# Side-chain swaps in a nanobody modelled against CsgE

The target was CsgE from Hymenobacter, a curli production assembly/transport component, or possibly one domain of it. The binder was a 121-residue nanobody, numbered sequentially along its chain.

Target sequence: MPPAKLEEALRLMLRADSASQHAGAESAGLVLDQALSKPGHDFYDLFYNSFEAPPGSNDFTVLVGERPGRGNSSLVVLTVNDQELIETPLPTRLDQMEELVAQAVEIAQGFLVEAQNVSRQLESGRRTPLEVY

Starting nanobody: QVQLVESGGGLVQAGGSLRLSCAASGFTVSEHSMYWYRQAPGKEREWVAAIFASDGATRYADSVKGRFTISRDNAKNTVYLQMNSLKPEDTAVYYCNVFIFDADDDVNNYWGQGTQVTVSA

Predicted starting complex, target first:
Amino acid sequence: MPPAKLEEALRLMLRADSASQHAGAESAGLVLDQALSKPGHDFYDLFYNSFEAPPGSNDFTVLVGERPGRGNSSLVVLTVNDQELIETPLPTRLDQMEELVAQAVEIAQGFLVEAQNVSRQLESGRRTPLEVY
Amino acid sequence: QVQLVESGGGLVQAGGSLRLSCAASGFTVSEHSMYWYRQAPGKEREWVAAIFASDGATRYADSVKGRFTISRDNAKNTVYLQMNSLKPEDTAVYYCNVFIFDADDDVNNYWGQGTQVTVSA
């Protein structure tokens, strides 16, 4: 059974239990593969298998994409909630890819923790103006 | 040999400004995406800002947007982090970072030694 299918089944079960509440924190987000090349899909698979949404995170999107680099190279692009956080040459050697994936996971998880803190402040502080990025 | 050396940290009062520098050697800063991170005592390292190689686009963590600006000076091979309107919550060691992959090299992820920023109330 593919891991993605098992994870989808788990998400459906958790959402079915939520009747009067916010969406289930552990399954509310999406991790999407928009890579084009085999190394890009390999990056996504490694990222997906390593990534754990921070507790309390919901309604997030993580997107793994590819962009043309200089010359004929490809760049992997990691986007979290429509904000590009990483753009880096796509490694093809496994040990290099694993190192970049570990950093990408750290960045995505840290960014989602920060997004939680901002959301919590808005809820507790009524309406606080946020600076535009 | 790739090396990153941060400088410009120090003690500053809340509301003040600092500019951090990351002097790079062994590679050309305009050819690689460069990142700033920070780590406060007892907390996990957090991403702060990025400048992308492909188009020079900049990205920021939500907590620093509008206050911090990442930039680079290609002639000096240096990346900067201009930090304005500093808050006590910005107190941390700041690190610059680059990921460079090379089939012949076992080290790909490079960090500087860090520079301490302390913001007093």

The target's site comprised a strand (Q83 to P89), the following loop (L90 to R93) and a helical face (Q96 to A115), with R67, R70 and S73 alongside. Nothing was made or assayed, so every structure and binding effect is a prediction. Each round applied swaps to the best nanobody so far, called the template.

## Contacts across the three CDRs

Round 1 combined S54->D and R59->L in CDR2 with F101->L and N109->R in CDR3, and probably left the binder binding far less tightly. No reliable pose emerged. Binder S54 had hydrogen-bonded to target E87 and binder R59 had paired with target E84, so a repelling charge and a lost salt bridge were plausible causes, though neither was isolated.

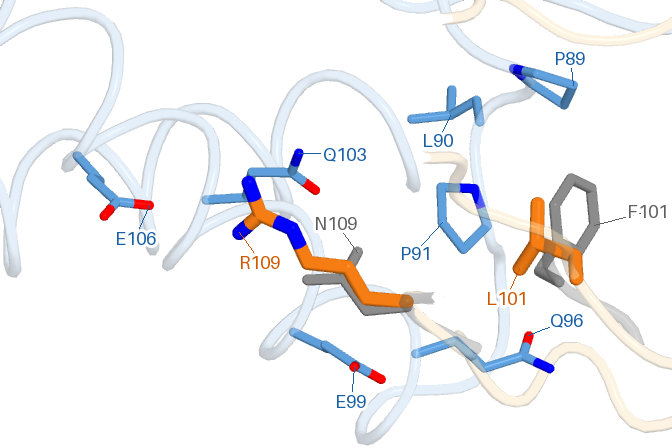
F101->L and N109->R overlaid on the earlier pose near target P89, P91, Q96 and E99, with old side chains gray, new ones orange and target residues blue. Each close-up shows one of several predicted models, with close polar atoms joined by dashes; the text follows the consensus of the predictions, so the two can differ.

Round 2, with Y35->S (CDR1), A50->M and S54->G (CDR2) and D102->N (CDR3), behaved in the model as a severely compromised binder. It too lacked a dependable pose. Binder Y35 had hydrogen-bonded to target T88 and the E87 backbone, which serine may be too short to reach, while glycine removed the hydroxyl of binder S54.

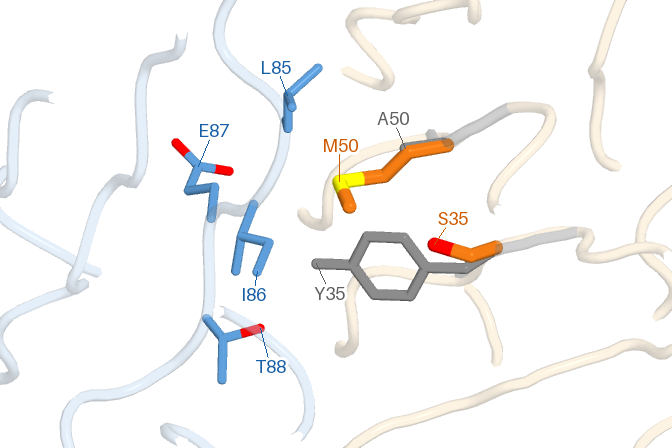
Y35->S and A50->M overlaid on the earlier pose beside target L85 to T88.

## CDR3 beside the target's loop

For D104->E in round 3, the model expected binding to hold. The aspartate had only grazed target R93 and the glutamate made no lasting contact, suggesting a peripheral position.

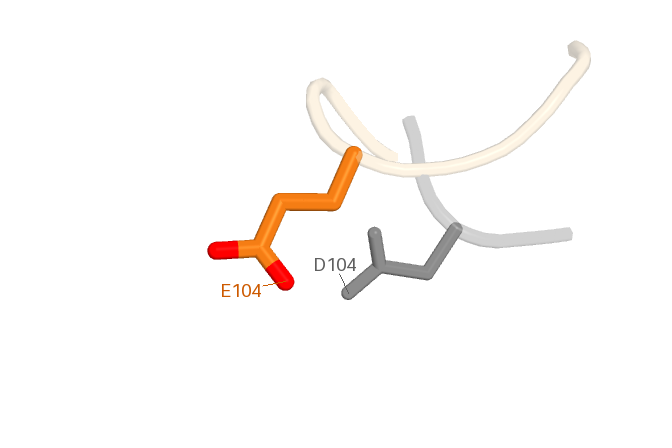
D104->E with the old binder overlaid on the new pose and no target residue near enough to draw.

In round 4, F101->A probably tightened binding, and the variant became the template. The ring had rested on target P89, P91 and Q96, whereas alanine touched only P89. Elsewhere, binder E31 gained a salt bridge to target R70 and binder F99 reached target Q103, while the binder's R59 salt bridge and backbone bonds from D102 and A103 disappeared. In this setting, the smaller residue may have let the loops settle differently.

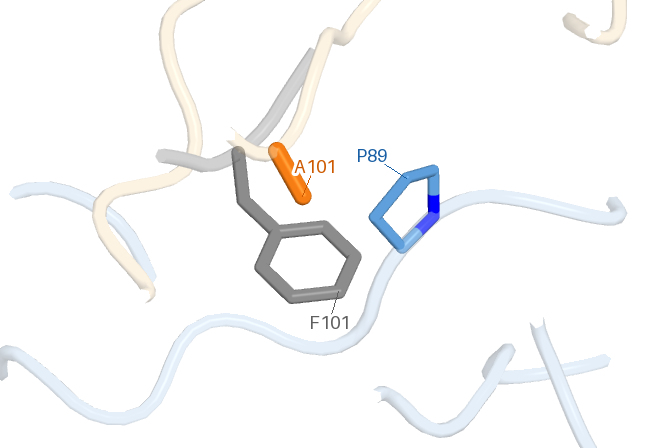
F101->A beside target P89, with the old binder overlaid on the new pose.

## The strand and the adjoining helix

Round 5, pairing F52->Y in CDR2 with F99->L in CDR3, was predicted to be a much poorer binder. Tyrosine lost the packing that F52 had made on target L85 and I86, and leucine kept target T88 and L100 but lost Q103. The pose shifted, breaking hydrogen bonds from binder Y35 to T88 and binder S54 to E87. Either swap could have been responsible.

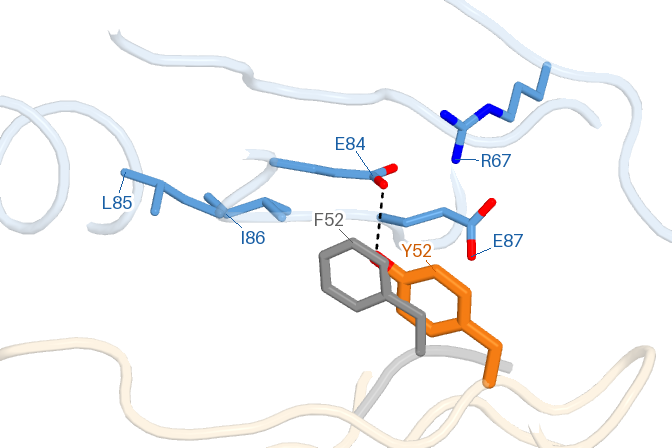
F52->Y beside target R67 and E84 to E87.

For F99->V in round 6, the model expected little change in binding. Valine kept target L100 and exchanged T88 and Q103 for P89, so an aromatic ring appeared dispensable here. The hydrogen bonds from binder Y35 to target T88 and binder N97 to target Q103 were lost without evident net cost.

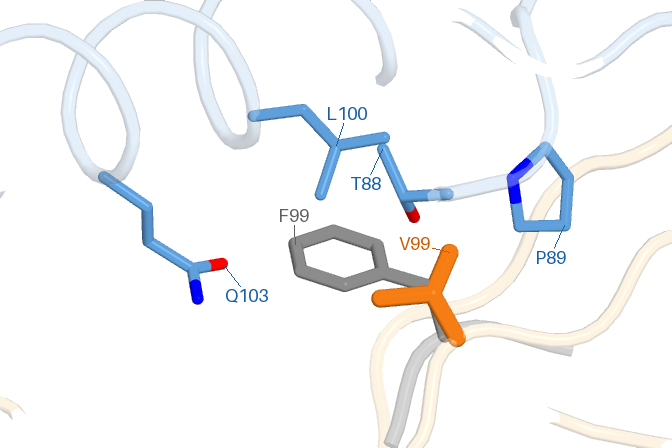
F99->V among target T88, P89, L100 and Q103.

In round 7, D106->N in CDR3 probably left binding just as tight. A salt bridge to target R93 gave way to hydrogen bonds with R93 and Q96, so the neutral amide seemed an adequate substitute.

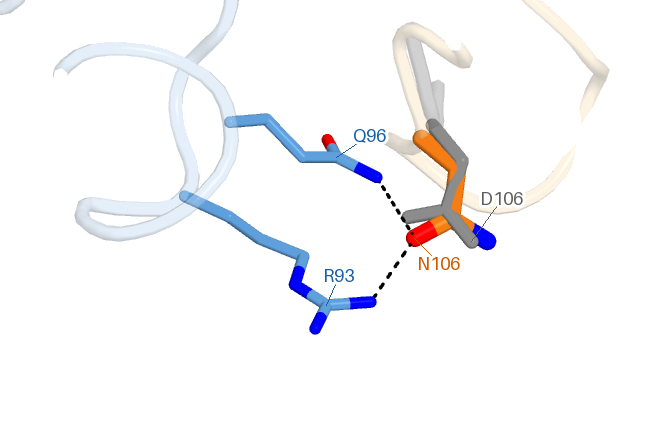
D106->N beside target R93 and Q96.

Round 8, combining F99->M and V107->I in CDR3, behaved in the model as a weaker binder. Isoleucine preserved valine's packing on target P89 and P91 and its backbone bond to Q96. Methionine retained only target L100, and binder Y35 again lost T88. Reduced packing at 99 was a possible cause, but V107->I was never tried alone.

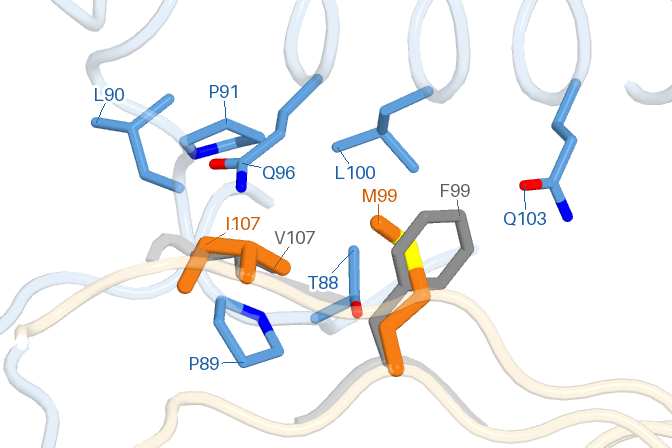
V107->I and F99->M near target T88 to P91, Q96, L100 and Q103.

For F99->L with V107->I in round 9, the model expected binding to fall sharply. Isoleucine kept the same contacts, but leucine merely brushed target T88, P89 and L100, and the bond from binder Y35 to T88 was again missing. Only position 99 differed from round 8, so leucine apparently fitted worse than methionine. Given valine's tolerance, shape seemed to matter more than size.

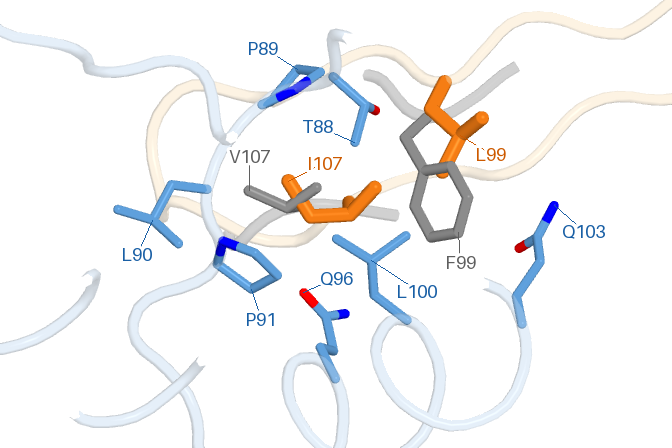
V107->I and F99->L near target T88 to P91, Q96, L100 and Q103.

In round 10, S33->I and Y35->R in CDR1, with S54->D and F99->I, probably weakened binding greatly. No credible pose was found. Binder S33, Y35 and S54 had all hydrogen-bonded to target E87, so replacing them together may have dismantled that network.

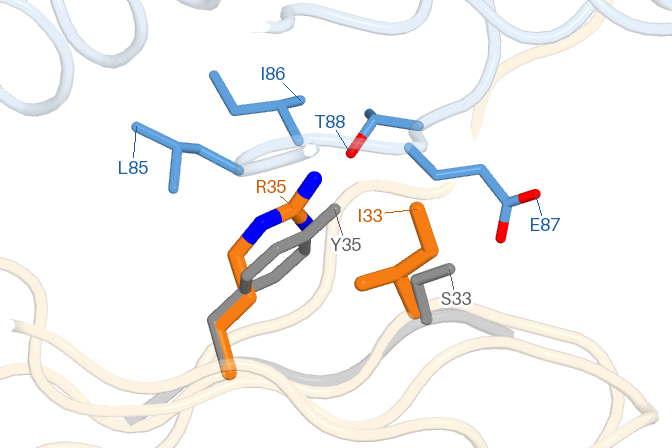
Y35->R and S33->I overlaid on the earlier pose beside target L85 to T88.

## CDR3 along the loop and helix

Round 11, D105->T, behaved computationally as the template's equivalent. Aspartate had skimmed target T92 and threonine skimmed T92 and Q96, leaving little to gain or lose.

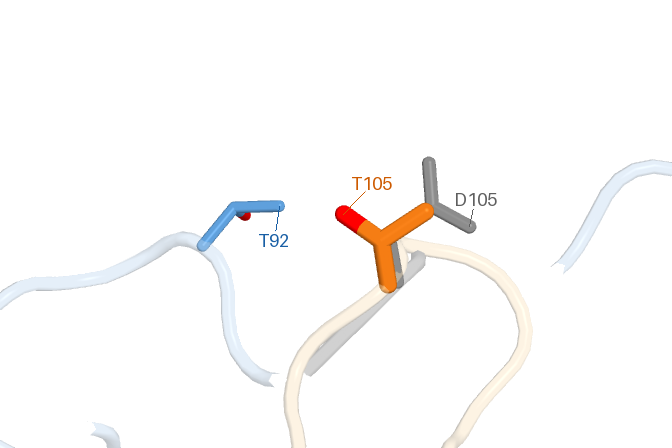
D105->T beside target T92.

For N109->S in round 12, the model expected binding to fall. Asparagine had packed on target E99 and hydrogen-bonded to both E99 and Q103, whereas serine kept only the E99 bond. Binder N97 also lost its bond to Q103. The longer amide seemed necessary to span these helix residues.

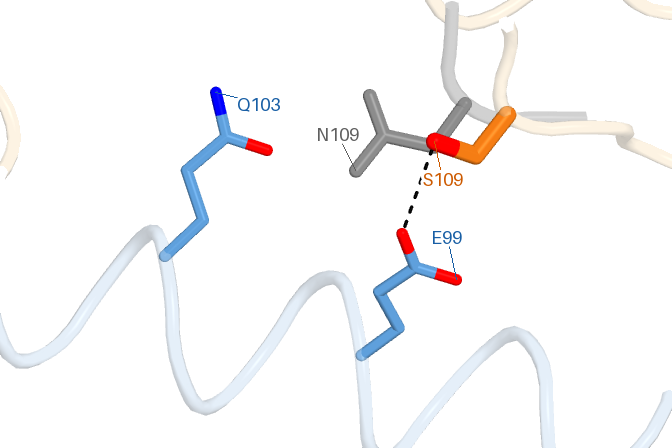
N109->S beside target E99 and Q103.

## The flanks of the strand

In round 13, A53->Y and R59->P in CDR2 probably strengthened binding, and both entered the template. Tyrosine kept the backbone bond to target E87 and added packing on R70 and L75. Proline gave up arginine's contacts with target Q83 and E84 to rest on L85, and binder S54 gained a bond to target R67. The new nonpolar contacts may have helped, but neither swap could be credited alone.

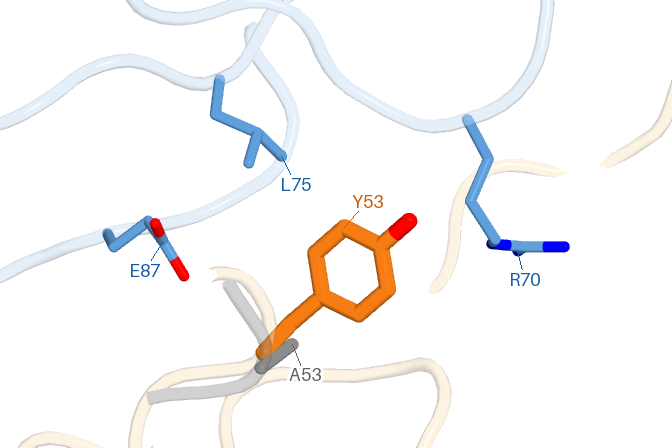
A53->Y beside target R70, L75 and E87.

Round 14, with E31->S in CDR1 and A101->F in CDR3, was modelled as a compromised binder. Serine lost glutamate's salt bridge and packing with target R70. Phenylalanine added target P91 to its P89 contact, but binder V107 lost P89 and binder S54 lost target R67. The missing charge pair, the ring or both could have explained the decline.

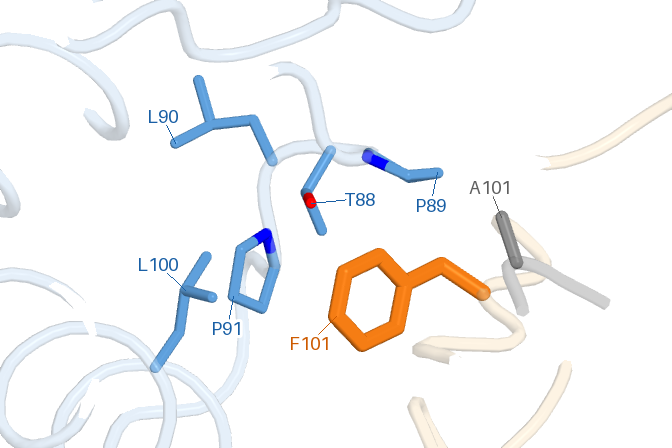
A101->F near target T88 to P91 and L100.

For Y53->A, I100->V, A101->F and N108->D in round 15, the model expected binding to rise, and the variant became the template. Alanine gave up target R70 and L75 but kept its backbone bond to E87, and position 100 made no steady contact before or after. F101 now lay on target S73 and P89, while D108, replacing an asparagine that had grazed target Q96, formed a salt bridge with R93. No swap was isolated, but the ring's value at 101 appeared to depend on its surroundings.

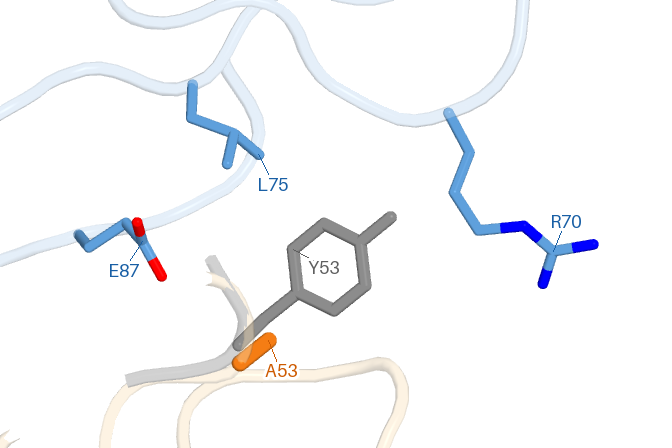
Y53->A beside target R70, L75 and E87.

## Acidic residues near target E87 and R93

In round 16, S33->D in CDR1 probably left the binder binding far less tightly. It yielded no trustworthy pose. Serine had hydrogen-bonded to the backbone and side chain of target E87, so aspartate most likely replaced a donor with a repelling charge.

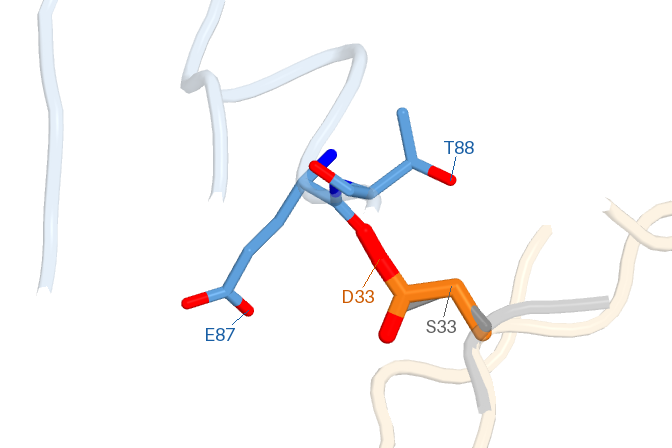
S33->D beside target E87 and T88.

Round 17, D108->T in CDR3, behaved in the model much like the template, which was kept. Threonine lost the salt bridge and only brushed target R93 and Q96, while binder D105 replaced binder E31 as the partner of target R70. The bridge from 108 thus seemed dispensable.

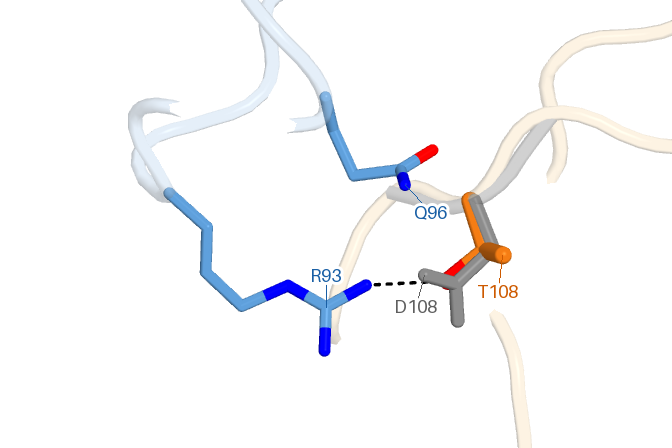
D108->T beside target R93 and Q96.

## The complete interface

The best design came from round 15 and differed from the start by R59->P, I100->V and N108->D. It was predicted to bind far better than the starting nanobody, with a confidently modelled interface.

Final nanobody: QVQLVESGGGLVQAGGSLRLSCAASGFTVSEHSMYWYRQAPGKEREWVAAIFASDGATPYADSVKGRFTISRDNAKNTVYLQMNSLKPEDTAVYYCNVFVFDADDDVDNYWGQGTQVTVSA

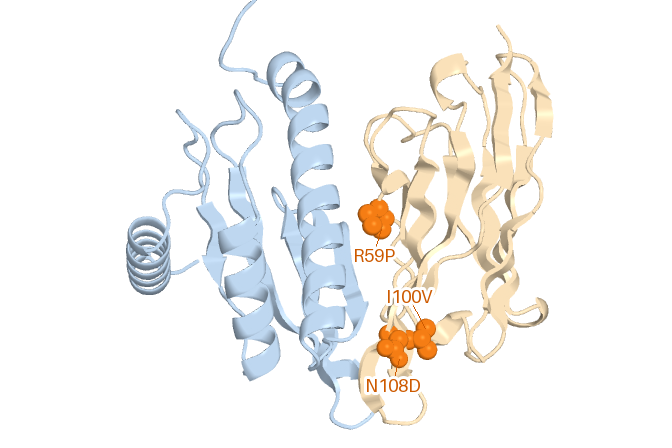
The final complex, with the target pale blue, the binder pale orange and side chains that differ from the start as orange spheres.

## What the target favored

On the target's strand, the predictions favored neutral hydrogen-bond donors around E87, supplied by binder S33, Y35 and S54. Binder W47, F52 and P59 covered target L85, although none was changed alone. On the helix, the predictions favored an amide at binder 109 spanning target E99 and Q103, and phenylalanine or valine at binder 99 against target L100.

Acidic binder residues at 31, 106 and 108 complemented target R70 and R93, but 106 and 108 each accepted a neutral polar residue. Binder 104 and 105 tolerated the swaps tried, and the preferred size at 101 depended on context.

The predictions argued most clearly against aspartate at binder 33 and shortening N109 to serine. Aspartate at binder 54 and leucine at 99 also warranted caution, though both appeared only alongside other swaps.